Client: How does an antibody grip a site that mixes greasy side chains with charged groups and exposed backbone needing hydrogen bonds? The target is a DUF7710 domain-containing protein from Methylosinus.

Target sequence: MVDVWVFNGNSSRFPSAIFVSKDKAMQWASEKGLAGTLTKYPVDIPLYDYAIENGWFKPKSEKHCSSEFIGNFSSASQDHIHIGSEDPSC

Starting antibody Fv: VH: EVQLQQSGPELVKPGASVKISCKASGYTFTDYYMNWVKQSHGKSLEWIGDIYIEYGFISYNQKFKARATLTVDKSSSTAYMELRSLTSEDSAVYYCVKSNHDYGSGGGMDVWGTGTTVTVSS VL: DIVMTQSPASLAVSLGQRATISCRASKSELEYIVGAVHWYQQKPGQPPKLLIYLASRLASGVPVRFSGSGSGTDFTLNIHPVEEEDVATYYCQHFYERPITFGSGTKLEIK

Structure prediction before any mutation:
Amino acid sequence: MVDVWVFNGNSSRFPSAIFVSKDKAMQWASEKGLAGTLTKYPVDIPLYDYAIENGWFKPKSEKHCSSEFIGNFSSASQDHIHIGSEDPSC
Amino acid sequence: EVQLQQSGPELVKPGASVKISCKASGYTFTDYYMNWVKQSHGKSLEWIGDIYIEYGFISYNQKFKARATLTVDKSSSTAYMELRSLTSEDSAVYYCVKSNHDYGSGGGMDVWGTGTTVTVSS
Amino acid sequence: DIVMTQSPASLAVSLGQRATISCRASKSELEYIVGAVHWYQQKPGQPPKLLIYLASRLASGVPVRFSGSGSGTDFTLNIHPVEEEDVATYYCQHFYERPITFGSGTKLEIK
């Protein structure tokens, strides 16, 4: 299984970088003084399916199986690192 | 054995500062977050902030940000929390707490320090 | 800030019966987010101890009579059967965003 680390700045609507190497991601964020969240994602596995496989989520209603729910699904149960405490402009 | 040993009790006057130490042993100090948590007598827990030690990434709870400073000494595996401008509201037990962010641990606070009682007397 | 609303504030349970503790996160957007919610046990005079992580996973050395469940905004800690050593205060905690916040605690007593 291949995993990647996805960086989202504190105010970003979209991720700004994706790394295979956690160390490269951490070093880049440190060198640039970034603030945000670095989250580990599995490649080619939707988060909805991943959460079910790992026992983090169990569908219990029709809403939980809807296209809207599946497409908007995300998880804080993956490994993730909070980087910095403030917007770098401060 | 993983241990977090904190400095002893503090009795201080209003307006003073306190600096609490937290000595880590039994694990690689730089690989984890160190958190600081306040517990007022008989009350819930309040997160003060954390530091990801290897890279020095610091986060503060906004409630404490103006008065708290988190630092570390990597060579002695010791974390510090300084709290300034103390009032009676700051009388509490303060914990340092190791947390994991890898290997499916979800940021769980798995090792708690011994606790440091701070008493702010008028 | 996310408020973790814990209920009940206290409960008394007979030995061998079930104790159920609830925790609710205040943000409705979390219904689409499977979050990291952890449970801690604090016995009198001791620091808190990690009991359950990622809503349902037992920390090392925790007996199987403890279980956790939940998703989205609603989480539950169950203790069955309750034993004498379980007298403690229990706290939930989220790891969705900063600041990290805890529930107000639930004190468990033996009846």

Consultant: Everything said here about binding, structures and outcomes alike, is computed rather than measured. Antibody residues are marked HC or LC, for heavy or light chain, and unmarked residues are the target's. Numbering is sequential along each chain.

At the start, aromatic rings in the second HC loop cover Met26, the first LC loop pairs with the backbone of Ser74 and Ala76, and both chains reach His82.

Client: What do LC Y32F, I33L and A36K do?

Consultant: This variant scores below the start. LC Phe32 still lies against Phe69 and Asn72, and LC Lys36 reaches Ser77, but LC Leu33 lets go of Ser75. LC Phe32 and LC Val34 both lack the earlier backbone bonds to Ser74, a plausible cause.

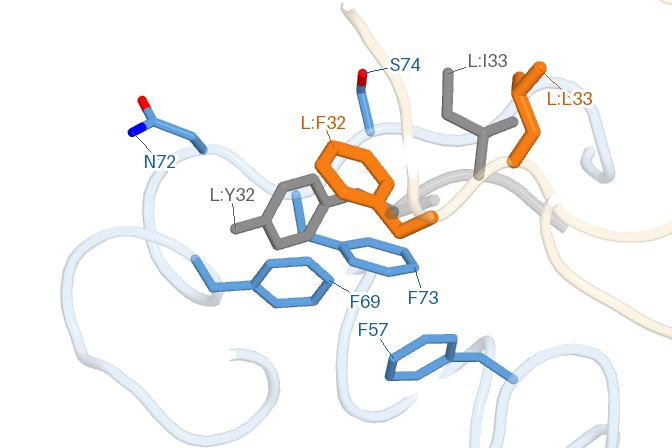
LC Y32F and I33L near target Phe69, Asn72 and Ser74, with the old binder overlaid on the new pose, old side chains gray, new ones orange and target residues blue. Here and below, any dashes link polar atoms that lie close in one sampled model; the text follows the consensus of the predictions, so the two can differ.

Client: And HC Y103W with LC Y32F and Y96V?

Consultant: The predicted effect is positive, making this the best design so far. LC Phe32 keeps the Ser74 bond and adds contact with Glu68. LC Val96 bonds through its backbone to His82, where tyrosine had no lasting contact. HC Trp103 gives up a backbone bond to Asp79, but HC Asp102 no longer crowds that like charge. No mutation can be credited alone, and all three carry forward.

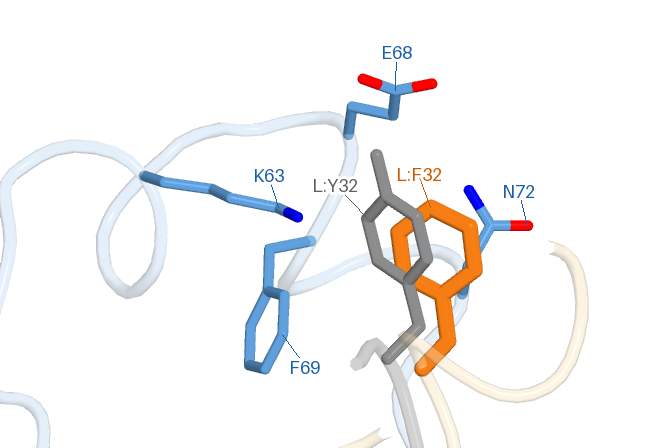
LC Y32F beside target Lys63, Glu68, Phe69 and Asn72.

Client: What about HC Y55V and S59L with LC R57V?

Consultant: They are expected to hurt. HC Val55 retains Met26, and HC Leu59 gains contact from His82 to Gly84. However, hydrogen bonds vanish between LC position 57 and Ser77, HC Ile58 and Ser85, and LC Val96 and His82. The added packing apparently cannot compensate.

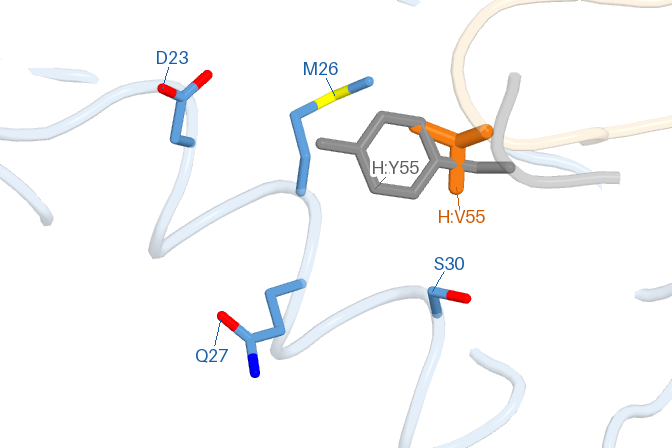
HC Y55V near target Asp23, Met26, Gln27 and Ser30.

Client: How do HC F57Y and S59N with LC L54V fare?

Consultant: They score far below the best design so far. HC Tyr57 and HC Asn59 form new hydrogen bonds to target backbone, but the ring loses Ala29 and LC Val54 loses Ala76. Bonds to Ser85 and Ser77 also go. Polar groups must shed water to make such bonds, so the new ones may earn little.

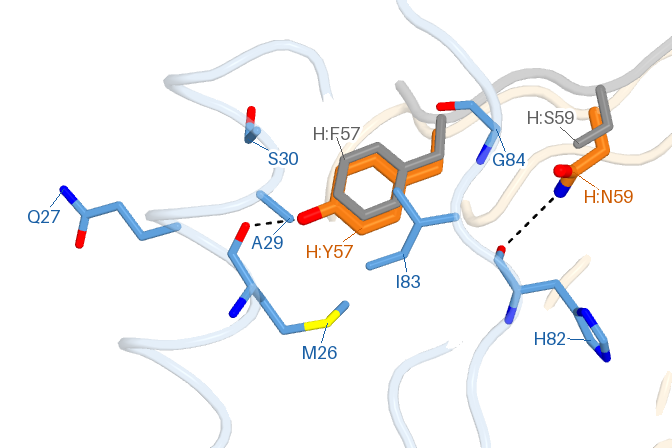
HC F57Y and S59N among target Met26, Ala29, His82 and Gly84.

Client: Consider HC I58V with LC A36P and F95Y.

Consultant: The calculation disfavors them. HC Val58 touches Pro88 in place of Glu86 and lacks isoleucine's backbone pairing with Gly84 and Ser85. LC Tyr95 rests against His80 and His82 but loses Ala76 and its backbone bond to His82. LC Pro36 stays marginal. The lost backbone bonds may be the cost.

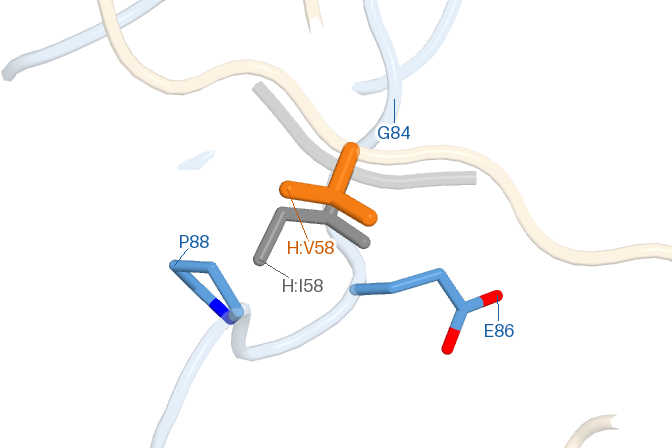
HC I58V near target Gly84, Glu86 and Pro88.

Client: And HC I58P alone?

Consultant: The predicted effect is strongly negative. Pairing with Gly84 and Ser85 and contact with Glu86 shrink to a graze of Gly84. Proline has no amide hydrogen and restricts the backbone, which probably makes it a poor partner for this stretch.

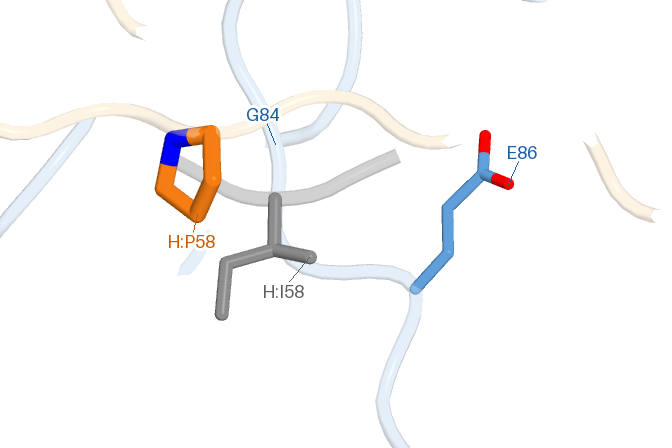
HC I58P beside target Gly84 and Glu86.

Client: What happens with HC Y52W and Y55F plus LC L54F?

Consultant: This variant scores below the best design so far. Both HC rings still meet Met26, and LC Phe54 covers Ala76 and Ser77 as leucine does. The contacts do not explain the drop.

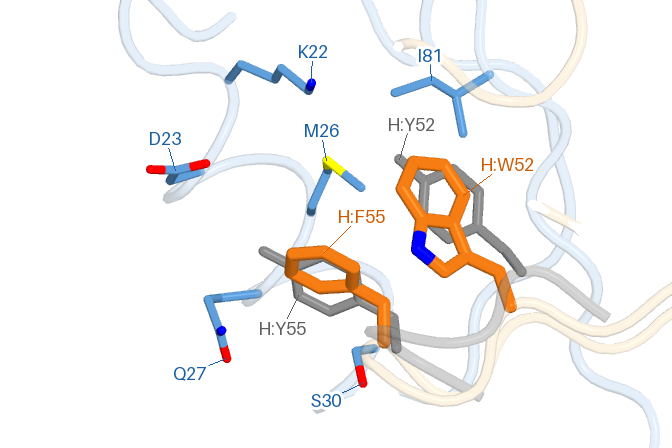
HC Y52W and Y55F around target Met26, Ser30 and Ile81.

Client: What does HC Y33E do?

Consultant: It is expected to hurt. Tyrosine hydrogen-bonds to the His82 backbone, while the shorter, charged glutamate hardly reaches that residue. HC Tyr55 gains a bond to Asp23, but some LC contacts along Ser75 to Ser77 fall away.

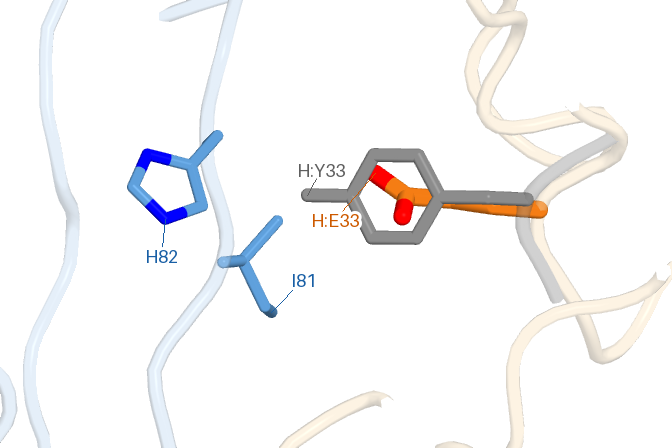
HC Y33E beside target Ile81 and His82.

Client: And HC Y33H and Y55N with LC F95Y?

Consultant: They are heavily disfavored by the calculation. The original residues engage His82, Met26 and Ala76, but the variant has no reliably modelled placement, so its contacts cannot be interpreted.

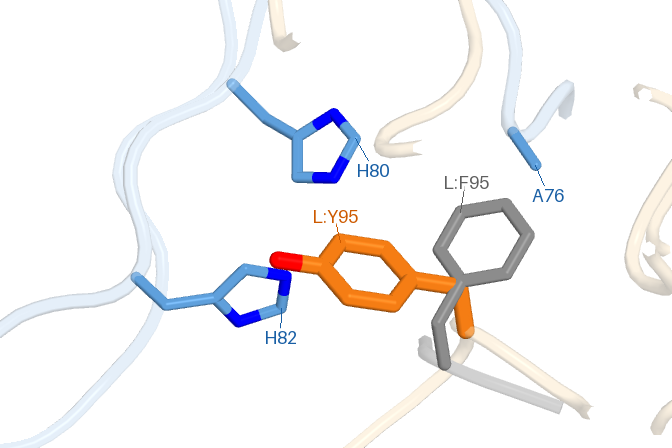
LC F95Y with target Ala76, His80 and His82.

Client: How about HC I58T with LC R57K and R98Y?

Consultant: The predicted effect is negative. HC Thr58 keeps the Ser85 pairing but loses Gly84 and Glu86, although HC Ser59 picks up a bond to Gly84. LC Lys57 preserves arginine's charge without its Ser77 bond, and LC Tyr98 stays against His82. The changes at HC position 58 or LC position 57 could be responsible.

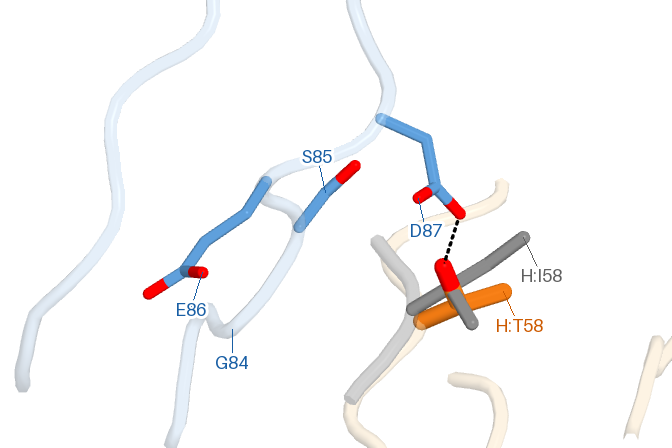
HC I58T along target Gly84, Ser85, Glu86 and Asp87.

Client: What comes of LC I33T, V34S and R57Y?

Consultant: Together they are expected to hurt. LC Thr33 gains a hydrogen bond to Ser74, and LC Tyr57 bonds to the Gly55 backbone instead of Ser77. LC Ser34 keeps its backbone pairing but loses Ser75, and a hydroxyl probably suits the neighboring target rings, Phe57 and Phe73, less well than valine does.

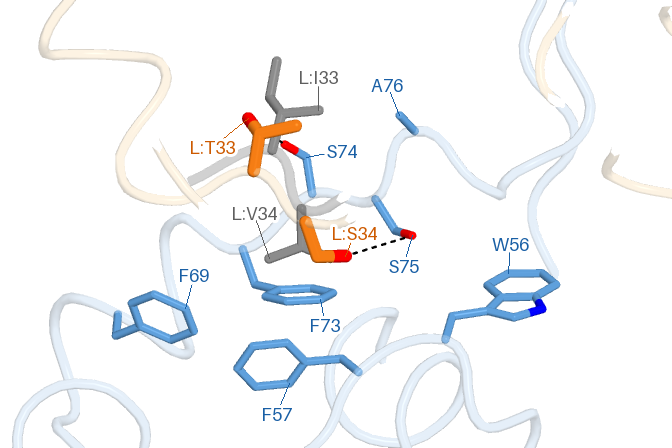
LC V34S and I33T near target Phe57, Phe73, Ser74 and Ser75.

Client: And HC Y33S by itself?

Consultant: It scores far below the best design so far. The bond to the His82 backbone disappears, and serine finds no lasting partner. Taken with glutamate, this suggests that the position needs tyrosine's reach, and perhaps its bulk.

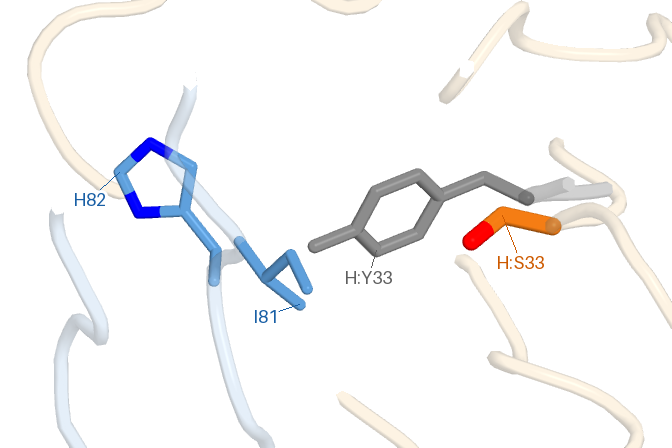
HC Y33S with target Ile81 and His82.

Client: What about HC Y52D, F57L and D102E?

Consultant: The predicted effect is severely negative. No trustworthy arrangement emerges, so the new contacts are unknown. Removing rings from Met26 and putting a charge beside it may be costly, but that is only an inference.

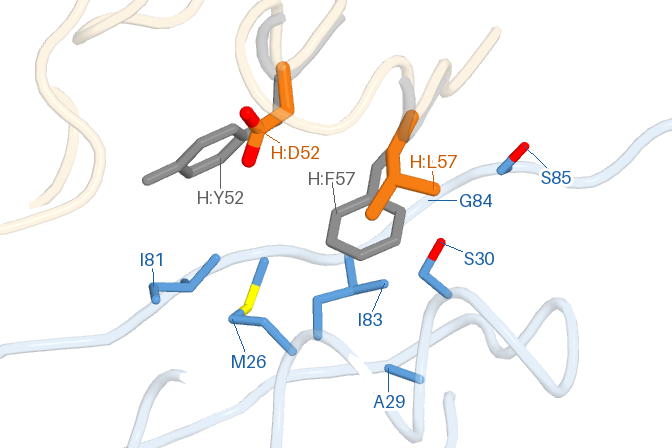
HC F57L and Y52D with target Met26, Ala29, Ser30 and Ile83.

Client: How does HC D102S fare?

Consultant: It is favored by the calculation and carries forward into the best design so far. Aspartate only skims Asp79, whereas serine settles against it and hydrogen-bonds to the His80 backbone. A small neutral group likely fits better beside an acid. HC Phe57 also gains Gly84, while LC Val96 loses its His82 bond.

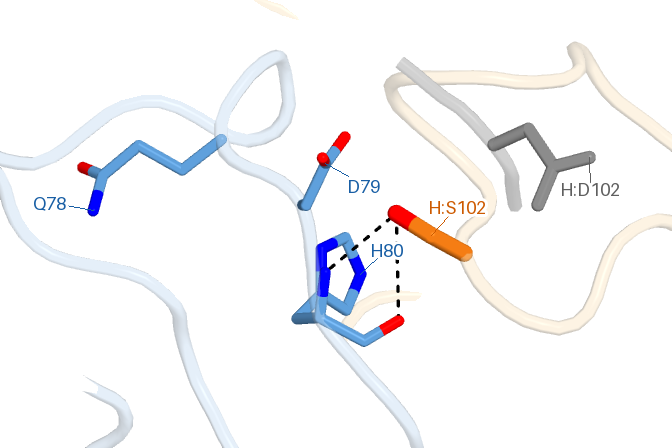
HC D102S near target Gln78, Asp79 and His80, with the old binder overlaid on the new pose.

Client: And HC S102G with LC F32Y and F95Y?

Consultant: They are expected to hurt greatly. HC Gly102 has no hydroxyl for the His80 bond. LC Tyr32 loses Glu68, Phe69, Asn72 and the Ser74 pairing, while LC Tyr95 touches His82 without bonding. Since LC Tyr32 pairs with Ser74 in the starting design, tyrosine there is unlikely to be the whole explanation.

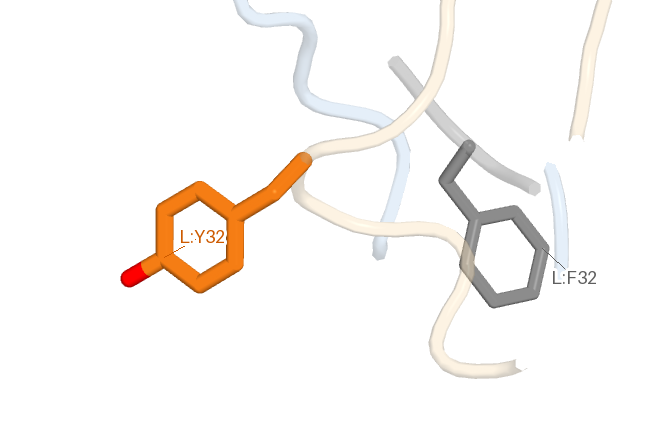
LC F32Y, with the old binder overlaid on the new pose and no target residues drawn.

Client: What does LC V96P do?

Consultant: The calculation strongly disfavors it. Valine only brushes Ala76 and His82, while proline meets His80 and other contacts appear, though LC Arg57 loses its Ser77 bond. The contacts hardly explain so large a drop; proline may distort the loop.

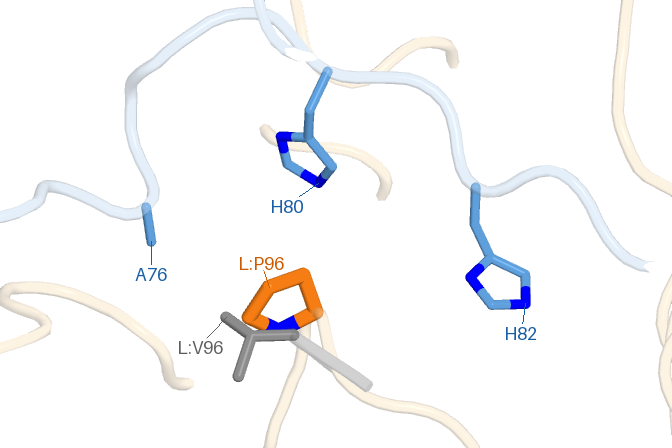
LC V96P near target Ala76, His80 and His82.

Client: Which design comes out best overall?

Consultant: The one carrying HC D102S and Y103W with LC Y32F and Y96V. It scores far above the start, with moderate confidence in its predicted interface.

Its sequence: VH: EVQLQQSGPELVKPGASVKISCKASGYTFTDYYMNWVKQSHGKSLEWIGDIYIEYGFISYNQKFKARATLTVDKSSSTAYMELRSLTSEDSAVYYCVKSNHSWGSGGGMDVWGTGTTVTVSS VL: DIVMTQSPASLAVSLGQRATISCRASKSELEFIVGAVHWYQQKPGQPPKLLIYLASRLASGVPVRFSGSGSGTDFTLNIHPVEEEDVATYYCQHFVERPITFGSGTKLEIK

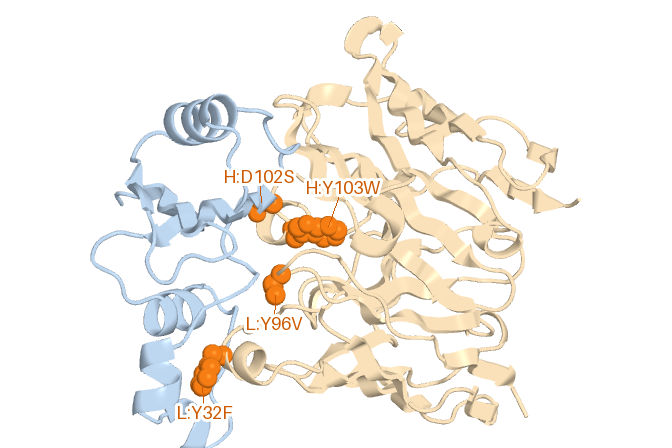
The whole final complex, with the target pale blue, the binder pale orange and side chains that differ from the start as orange spheres.

Client: So what does this target want from a binder?

Consultant: The predictions favor hydrogen bonds to its exposed backbone, flanked by nonpolar packing. Single mutations give the clearest guidance: tyrosine at HC 33 to reach His82, a small neutral hydroxyl rather than aspartate at HC 102 beside Asp79, and no proline at HC 58 or LC 96.

With less certainty, the combined variants favor HC Tyr52, HC Tyr55 and HC Phe57 around Met26, and HC Ile58 paired with Gly84. They also favor nonpolar LC Phe32 and LC Val34 against the target's rings, with backbones paired to Ser74 and Ala76, plus LC Leu54 and LC Arg57 at Ser77 and LC Phe95 at Ala76 and His82. They generally disfavor polar replacements in the greasy patches, and new contacts that come at the expense of backbone pairing.